Edits to an antibody Fv against a Corynebacterium XRE family transcriptional regulator

The starting design is an antibody Fv that has no well-defined placement on its target, an XRE family transcriptional regulator from Corynebacterium (possibly a single domain). All structures, and the effects of all edits, are computationally predicted rather than measured.

Target sequence: MTVNEKRGGDSVSYAVKVKREQMNELRRLTRKNETEMAKTIGVSRGTYRRAMEGENVSAAFIAGASLGFQVPFDSLFYTVETATKQAA

Starting heavy and light chains: VH: QVQLVQSGGGLVQPGGSLRVSCAASGFTSSDYYMDWVRQAPGKGFEWVGRSLAKLLGYTTEYAASVRGRFTISRHTSEDLLYLELNTVKTEDTAVYFCARIQIIDSDSGRVQLSLDIWGQGTMVTVSS VL: DIQMTQSPSSVSASVGDRVIITCRASQGINNNLAWYQQKPGRAPRLLIYDASTLQSGVPSRFSGRGSGTEFTLTINSLQPEDFATYYCQQSSRYPTTFGGGTKVEIK

The predicted pose of the binder on its target:
Amino acid sequence: MTVNEKRGGDSVSYAVKVKREQMNELRRLTRKNETEMAKTIGVSRGTYRRAMEGENVSAAFIAGASLGFQVPFDSLFYTVETATKQAA
Amino acid sequence: QVQLVQSGGGLVQPGGSLRVSCAASGFTSSDYYMDWVRQAPGKGFEWVGRSLAKLLGYTTEYAASVRGRFTISRHTSEDLLYLELNTVKTEDTAVYFCARIQIIDSDSGRVQLSLDIWGQGTMVTVSS
Amino acid sequence: DIQMTQSPSSVSASVGDRVIITCRASQGINNNLAWYQQKPGRAPRLLIYDASTLQSGVPSRFSGRGSGTEFTLTINSLQPEDFATYYCQQSSRYPTTFGGGTKVEIK
């Protein structure tokens, strides 16, 4: 999930990423394989894999994990601030 | 011989503070999610909060009625769970139970959380 | 929050009777329902999880049924030790919530 905000002459974007270590420990705790983790979250295995590799996650991913594993946001996710001017 | 043994509790004035403790025996409590649940005299149950397992950083969550006033914590080296009640109100009068969460896979792929082991309960009375 | 409504609030029955307790969720909770038994002055005991699965050590006279929004707990032959209050609990969505309880009294 990404939220954009104006700030001076540059834009600032916010995104959400998975805490990879915490997601892996949750997998071990629940004794699930990668496909079963994706099913619990309600996403494809490919989407799960890309999230675990550092891709930003969607609101649907966040809601699916929170409901599927019954954990609060900050147990599995963190926010990042990104600056879009860097593409110059 | 899996059990949860609680201690603490008692009488406290409105606005005061109190700590309830919960000791696990027969299992390693750091491997489990743990809940606090309360039951007012003659009433049903209200969930108070949850501590996730150690591997998930003991992350906590609270019911709206207690958020900002109550704190759940774990002892760093013992199988102990704490509930600190701060700024207490008469509405907080209840028997407080700690409970171990059983994580169950379901056919839908979601996990289910049930309370398979309960402590004996600790009475907290908030009265002037 | 998901409201859990139990009925009846109390029931008076004889040993050997079949007792049925109903729990209704305000939103769909799939099979994410547990049943607990609590005797006066004691901690609750988990009876059933996943709507219909008996916890280890629970007598087979207890059974659970339902999915979605409507669930029942059945005691097929009430025994003297079944005097208690029974509670349902949903764990589908934060915060987890409990029904108001059904007190089973023996005549």

Numbering is sequential along each chain. Binder residues are labelled heavy or light, and all others belong to the target. Each step is compared with the reference, the best design so far, and only improvements are carried forward.

The first step puts phenylalanine in place of heavy Ile103, a CDR-H3 residue with no assignable contacts. Predicted binding is unchanged, and the larger side chain leaves the placement uncertain.

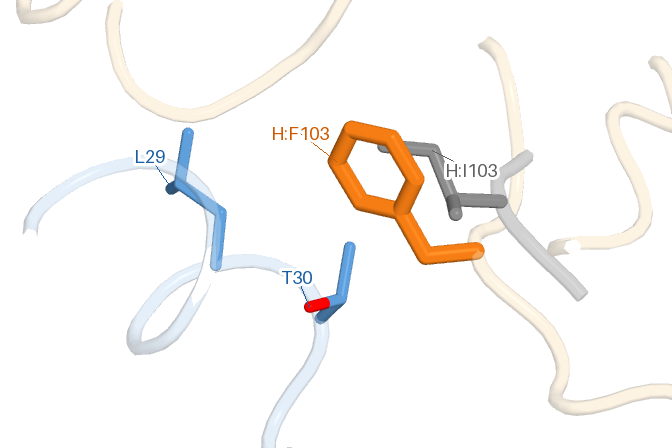
Phenylalanine in place of heavy Ile103 near target Leu29 and Thr30, with the old side chain gray, the new one orange and target residues blue. Throughout, dashed lines are the polar contacts of just the one model drawn; a bond that most other predictions lack is treated as absent in the text.

Serine in place of heavy Asp107 removes a charge from the same unplaced loop. This makes no appreciable difference to predicted binding, and the Fv still does not settle.

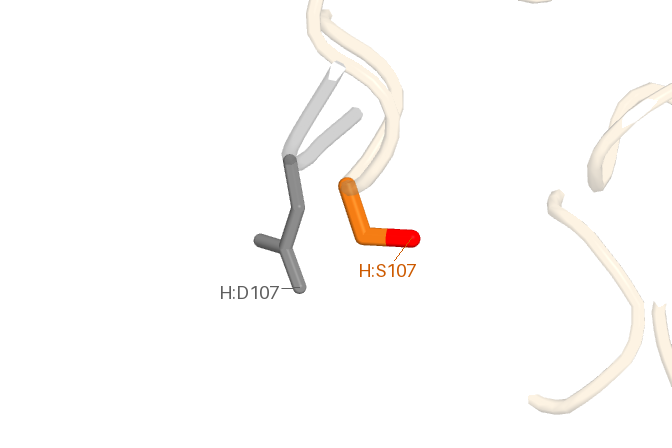
Serine in place of heavy Asp107, with no target residue near enough to show.

Next comes alanine in place of heavy Asp105, also without a defined partner. Predicted binding is improved, and this design becomes the reference. A pose emerges in which the alanine grazes target Thr30 and Lys32, though such faint contacts do not explain the gain.

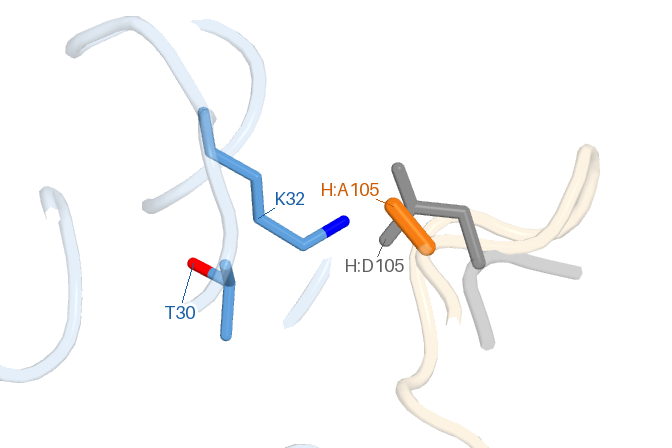
Alanine in place of heavy Asp105, beside target Thr30 and Lys32.

In CDR-L3, arginine is tried in place of light Tyr94, which only brushes target Gln70. Predicted binding is greatly improved, and the edit is kept. The arginine lies against Gln70 and Val71 and hydrogen-bonds to the Val71 backbone. Heavy Tyr33 and Ile103 now rest on target Leu29, and the heavy Leu56 backbone bonds to Gln22. Exchanging a rigid ring for a flexible polar chain may let the whole Fv seat better.

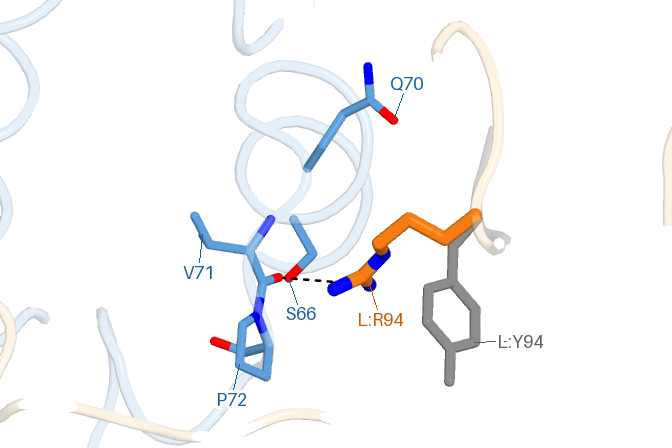
Arginine in place of light Tyr94, with target Ser66, Gln70, Val71 and Pro72.

The following step puts aspartate in place of heavy Leu56, the CDR-H2 residue that both packs against and bonds to target Gln22. Predicted binding is sharply reduced, and no reliable pose remains. A charged group is probably a poor substitute for leucine's nonpolar surface.

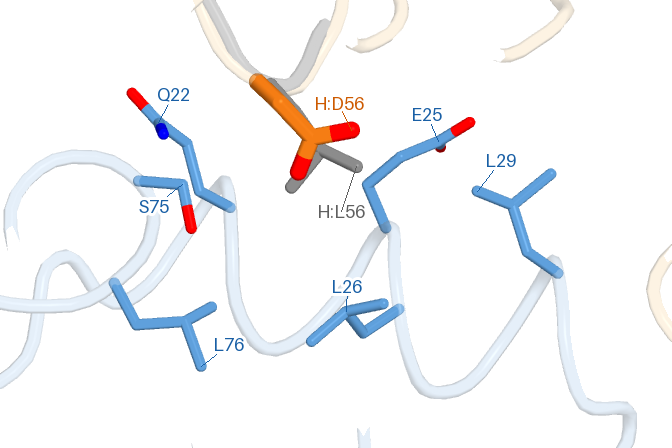
Aspartate in place of heavy Leu56, overlaid on the earlier pose near target Gln22, Glu25, Leu26 and Ser75.

Its neighbour is edited next, with tyrosine in place of heavy Leu55, which rests on target Glu25. The result is a large reduction in predicted binding. The ring reaches Leu26 and Leu29 as well, but heavy Tyr33 and Ile103 lose Leu29, and the bond to Gln22 disappears. The added bulk appears to displace existing contacts.

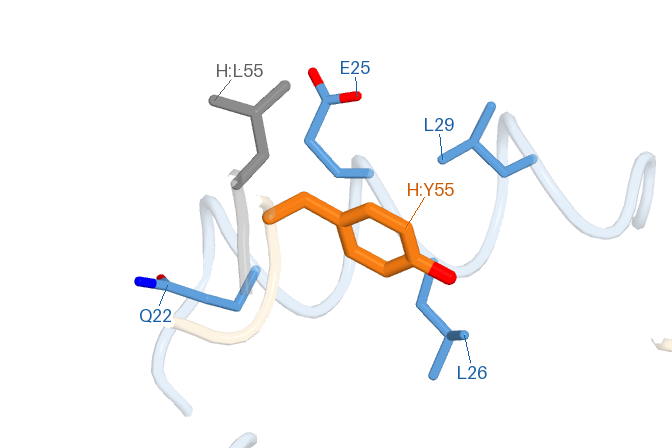
Tyrosine in place of heavy Leu55, with target Gln22, Glu25, Leu26 and Leu29.

Histidine in place of heavy Leu56 changes the side chain lying on target Gln22. Predicted binding is greatly reduced, and the placement becomes uncertain. A flat, polar ring seems unable to reproduce the leucine's fit.

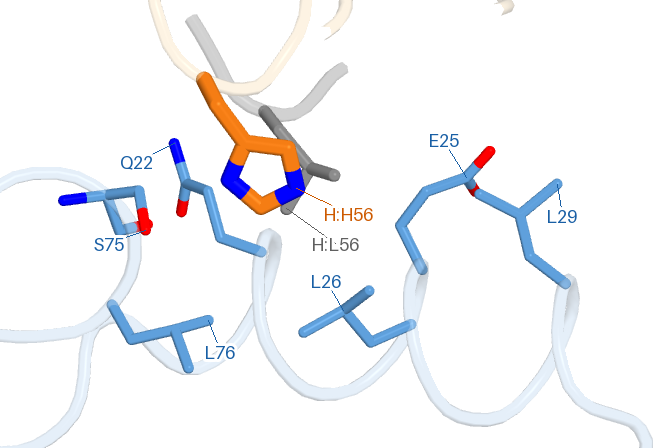
Histidine in place of heavy Leu56, near target Gln22, Glu25, Leu26 and Ser75.

One step combines histidine in place of heavy Val111 with threonine in place of light Arg93. The valine, in CDR-H3, packs against target Phe69 and bonds through its backbone to Gly68 and Gln70, while the arginine skims Gln70. Predicted binding is essentially unchanged. The threonine remains peripheral, and the histidine adds Thr30 and Lys32 but loses the Gly68 bond. Nearby heavy residues lose contacts with Thr30, Lys32 and Lys39, so gains and losses may cancel.

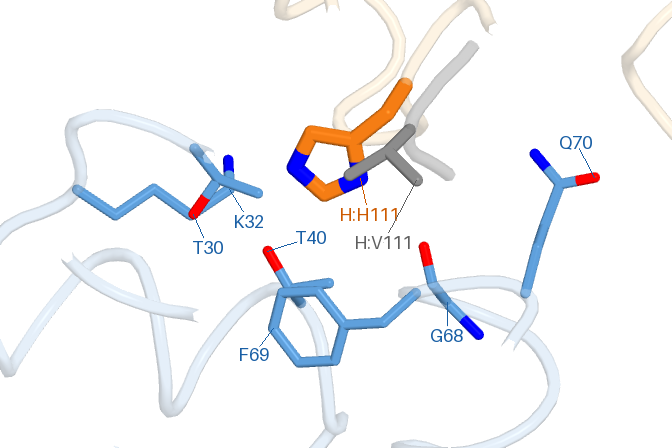
Histidine in place of heavy Val111, with target Thr30, Lys32, Gly68, Phe69 and Gln70.

With tyrosine in place of heavy Leu56, the partner of target Gln22, predicted binding is markedly reduced. The tyrosine bonds to the Gln22 backbone and reaches Ser75, yet heavy Thr59 loses Ser75, and heavy Tyr33 and Ile103 leave Leu29. The three replacements together suggest that this site needs leucine's shape and aliphatic character.

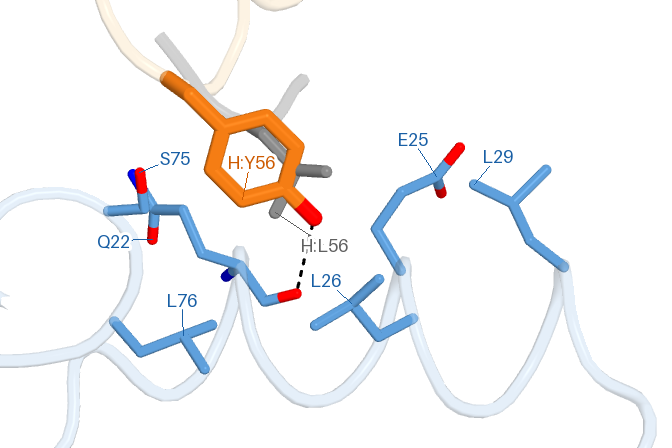
Tyrosine in place of heavy Leu56, near target Gln22, Leu26, Leu29 and Ser75.

Leucine in place of heavy Val111 lengthens the side chain on target Phe69. Predicted binding is strongly reduced. The local backbone bonds survive and Thr30 is added, but the heavy chain loses its packing on Leu29 and its bond to Gln22. Since histidine is tolerated in the paired edit, shape may matter more than size alone.

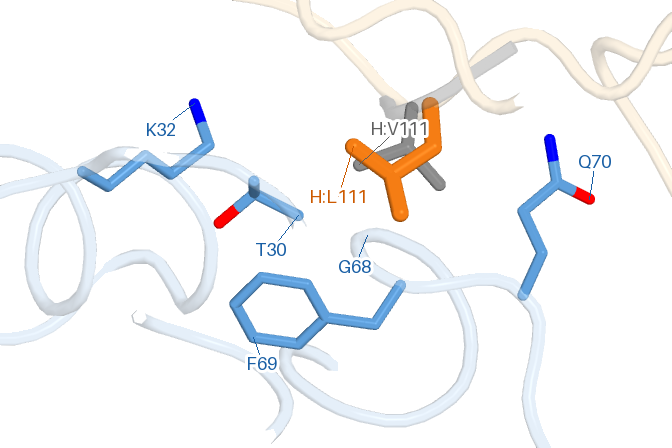
Leucine in place of heavy Val111, with target Thr30, Gly68, Phe69 and Gln70.

Another step pairs lysine in place of heavy Leu55, on target Glu25, with tyrosine in place of heavy Leu113, a CDR-H3 residue just reaching Gln70. Predicted binding is improved, and both edits enter the reference. The lysine stays on Glu25, where its positive charge may help, although no salt bridge appears. The tyrosine packs against Gln70 and bonds to the Phe69 backbone. Heavy Val111 also gains Thr30, and light Arg94 bonds to Ser66. This step alone cannot divide the credit.

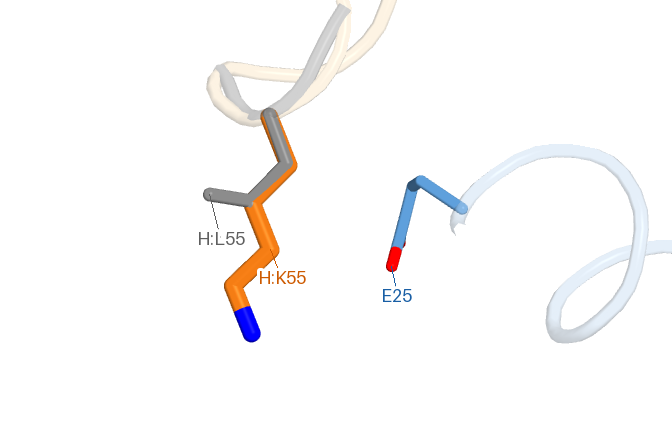
Lysine in place of heavy Leu55, beside target Glu25.

Aspartate in place of heavy Ala105, which now rests on target Thr30, restores the original residue. Predicted binding holds level. The aspartate forms a salt bridge with Lys32, and heavy Ile103 picks up Thr30. The earlier advantage of alanine therefore seems to depend on context.

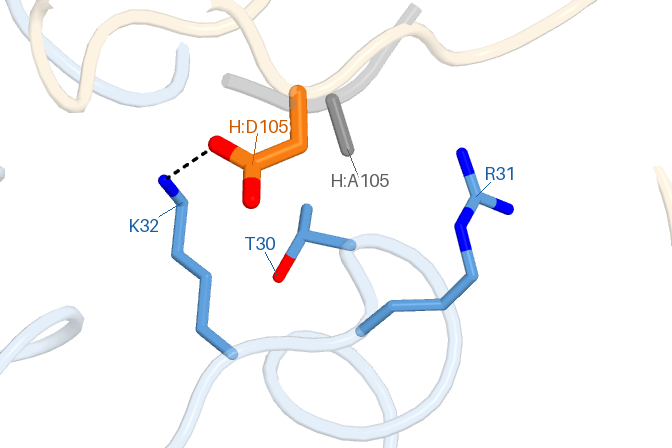
Aspartate in place of heavy Ala105, with target Thr30, Arg31 and Lys32.

Proline is then tried in place of heavy Arg50, a CDR-H2 residue without a persistent target contact. Predicted binding is reduced. The proline makes no lasting contact either, and light Arg94 loses its bond to Ser66. Proline restricts the backbone and may disturb the support beneath the loops.

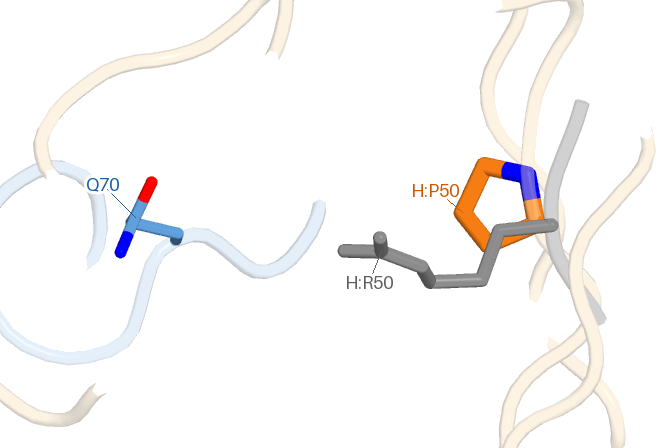
Proline in place of heavy Arg50, near target Gln70.

Histidine in place of heavy Tyr113 is combined with serine in place of light Arg94. Both old residues lie against target Gln70; the tyrosine bonds to Phe69, and the arginine to Ser66 and Val71. There is little change in predicted binding. The histidine keeps Gln70 and the serine grazes it, but those hydrogen bonds are gone. They appear dispensable here, so the earlier gain at light 94 may owe something to removing tyrosine.

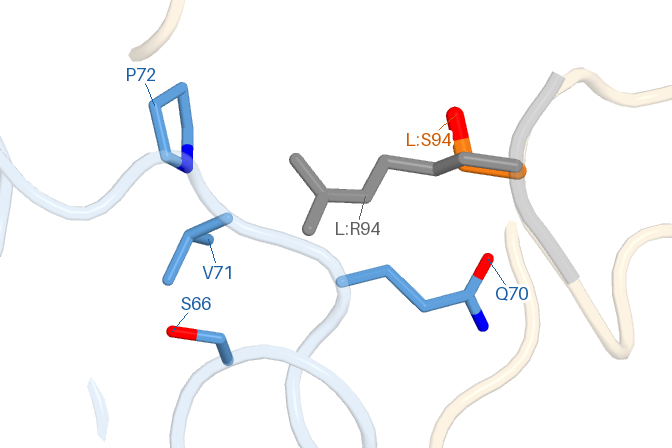
Serine in place of light Arg94, with target Ser66, Gln70, Val71 and Pro72.

In CDR-H1, threonine in place of heavy Asp31 alters a residue that skirts target Leu29. Predicted binding is unaffected. The threonine is equally marginal, and light Arg94 loses its Ser66 bond at no evident cost.

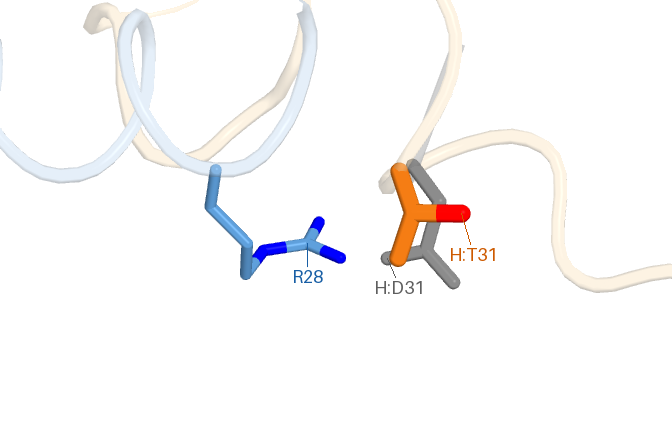
Threonine in place of heavy Asp31, near target Arg28.

Leucine in place of heavy Tyr113 reverts the residue that bonds to target Phe69 and packs against Gln70. Predicted binding stays about the same. The leucine hardly reaches Gln70, while heavy Val111 and light Ser92 gain contacts there. This points to heavy Lys55 as the likelier source of the earlier paired improvement.

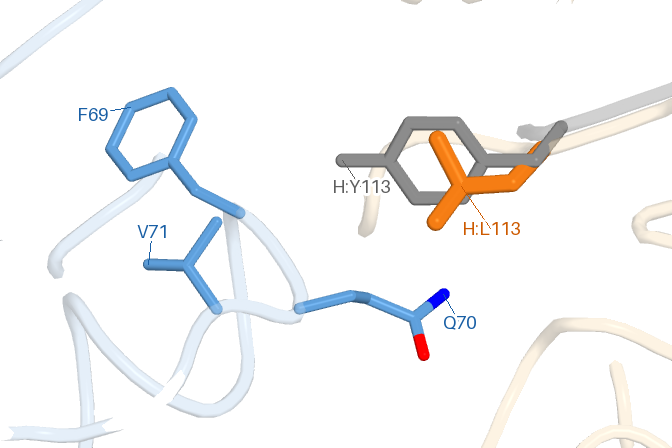
Leucine in place of heavy Tyr113, with target Phe69, Gln70 and Val71.

Phenylalanine in place of heavy Tyr33 removes a hydroxyl from the CDR-H1 ring on target Leu29. Predicted binding is improved, and the edit is kept. The ring now touches both Leu29 and Val71, heavy Leu52 gains Pro72, and the light Arg93 backbone bonds to Gln70. A wholly nonpolar ring probably sits more easily between the two hydrophobic target residues.

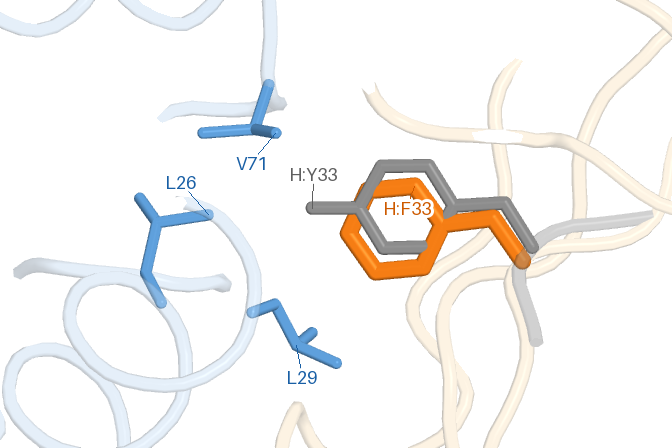
Phenylalanine in place of heavy Tyr33, with target Leu26, Leu29 and Val71.

This design is the best overall, with a well-defined modelled interface and predicted binding greatly improved over the start. It carries heavy Phe33, Lys55, Ala105 and Tyr113, and light Arg94.

Final heavy and light chains: VH: QVQLVQSGGGLVQPGGSLRVSCAASGFTSSDYFMDWVRQAPGKGFEWVGRSLAKKLGYTTEYAASVRGRFTISRHTSEDLLYLELNTVKTEDTAVYFCARIQIIASDSGRVQYSLDIWGQGTMVTVSS VL: DIQMTQSPSSVSASVGDRVIITCRASQGINNNLAWYQQKPGRAPRLLIYDASTLQSGVPSRFSGRGSGTEFTLTINSLQPEDFATYYCQQSSRRPTTFGGGTKVEIK

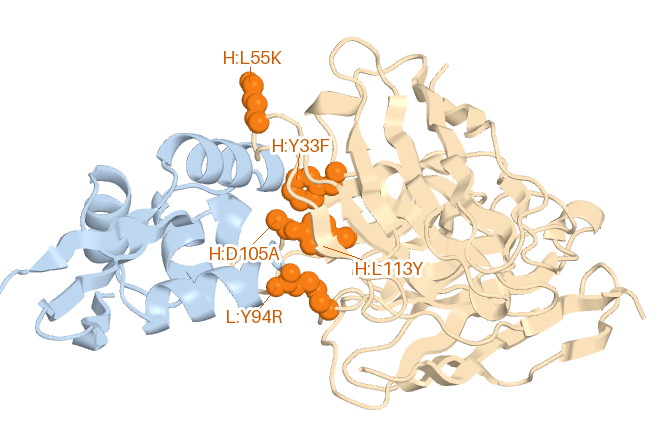
The final complex, with the target pale blue, the binder pale orange and side chains that differ from the start as orange spheres.

The predictions favor nonpolar cover for target Leu29, Thr30, Val71 and Pro72, supplied by heavy Phe33, Ile103 and Leu52. On the helix bearing Gln22 and Glu25, they favor leucine at heavy 56 and lysine at heavy 55. Heavy Val111 suits the Gly68 to Gln70 stretch, packing against Phe69 while its backbone makes hydrogen bonds. Light 94 does better with arginine than tyrosine, though serine is tolerated in a paired edit, and heavy 31, 105 and 113 are permissive once the pose is established. The choices to avoid are tyrosine at heavy 55, aspartate or the tested rings at heavy 56, leucine at heavy 111 and proline at heavy 50. New local contacts generally fail to improve predicted binding when they come at the cost of the packing on target Leu29.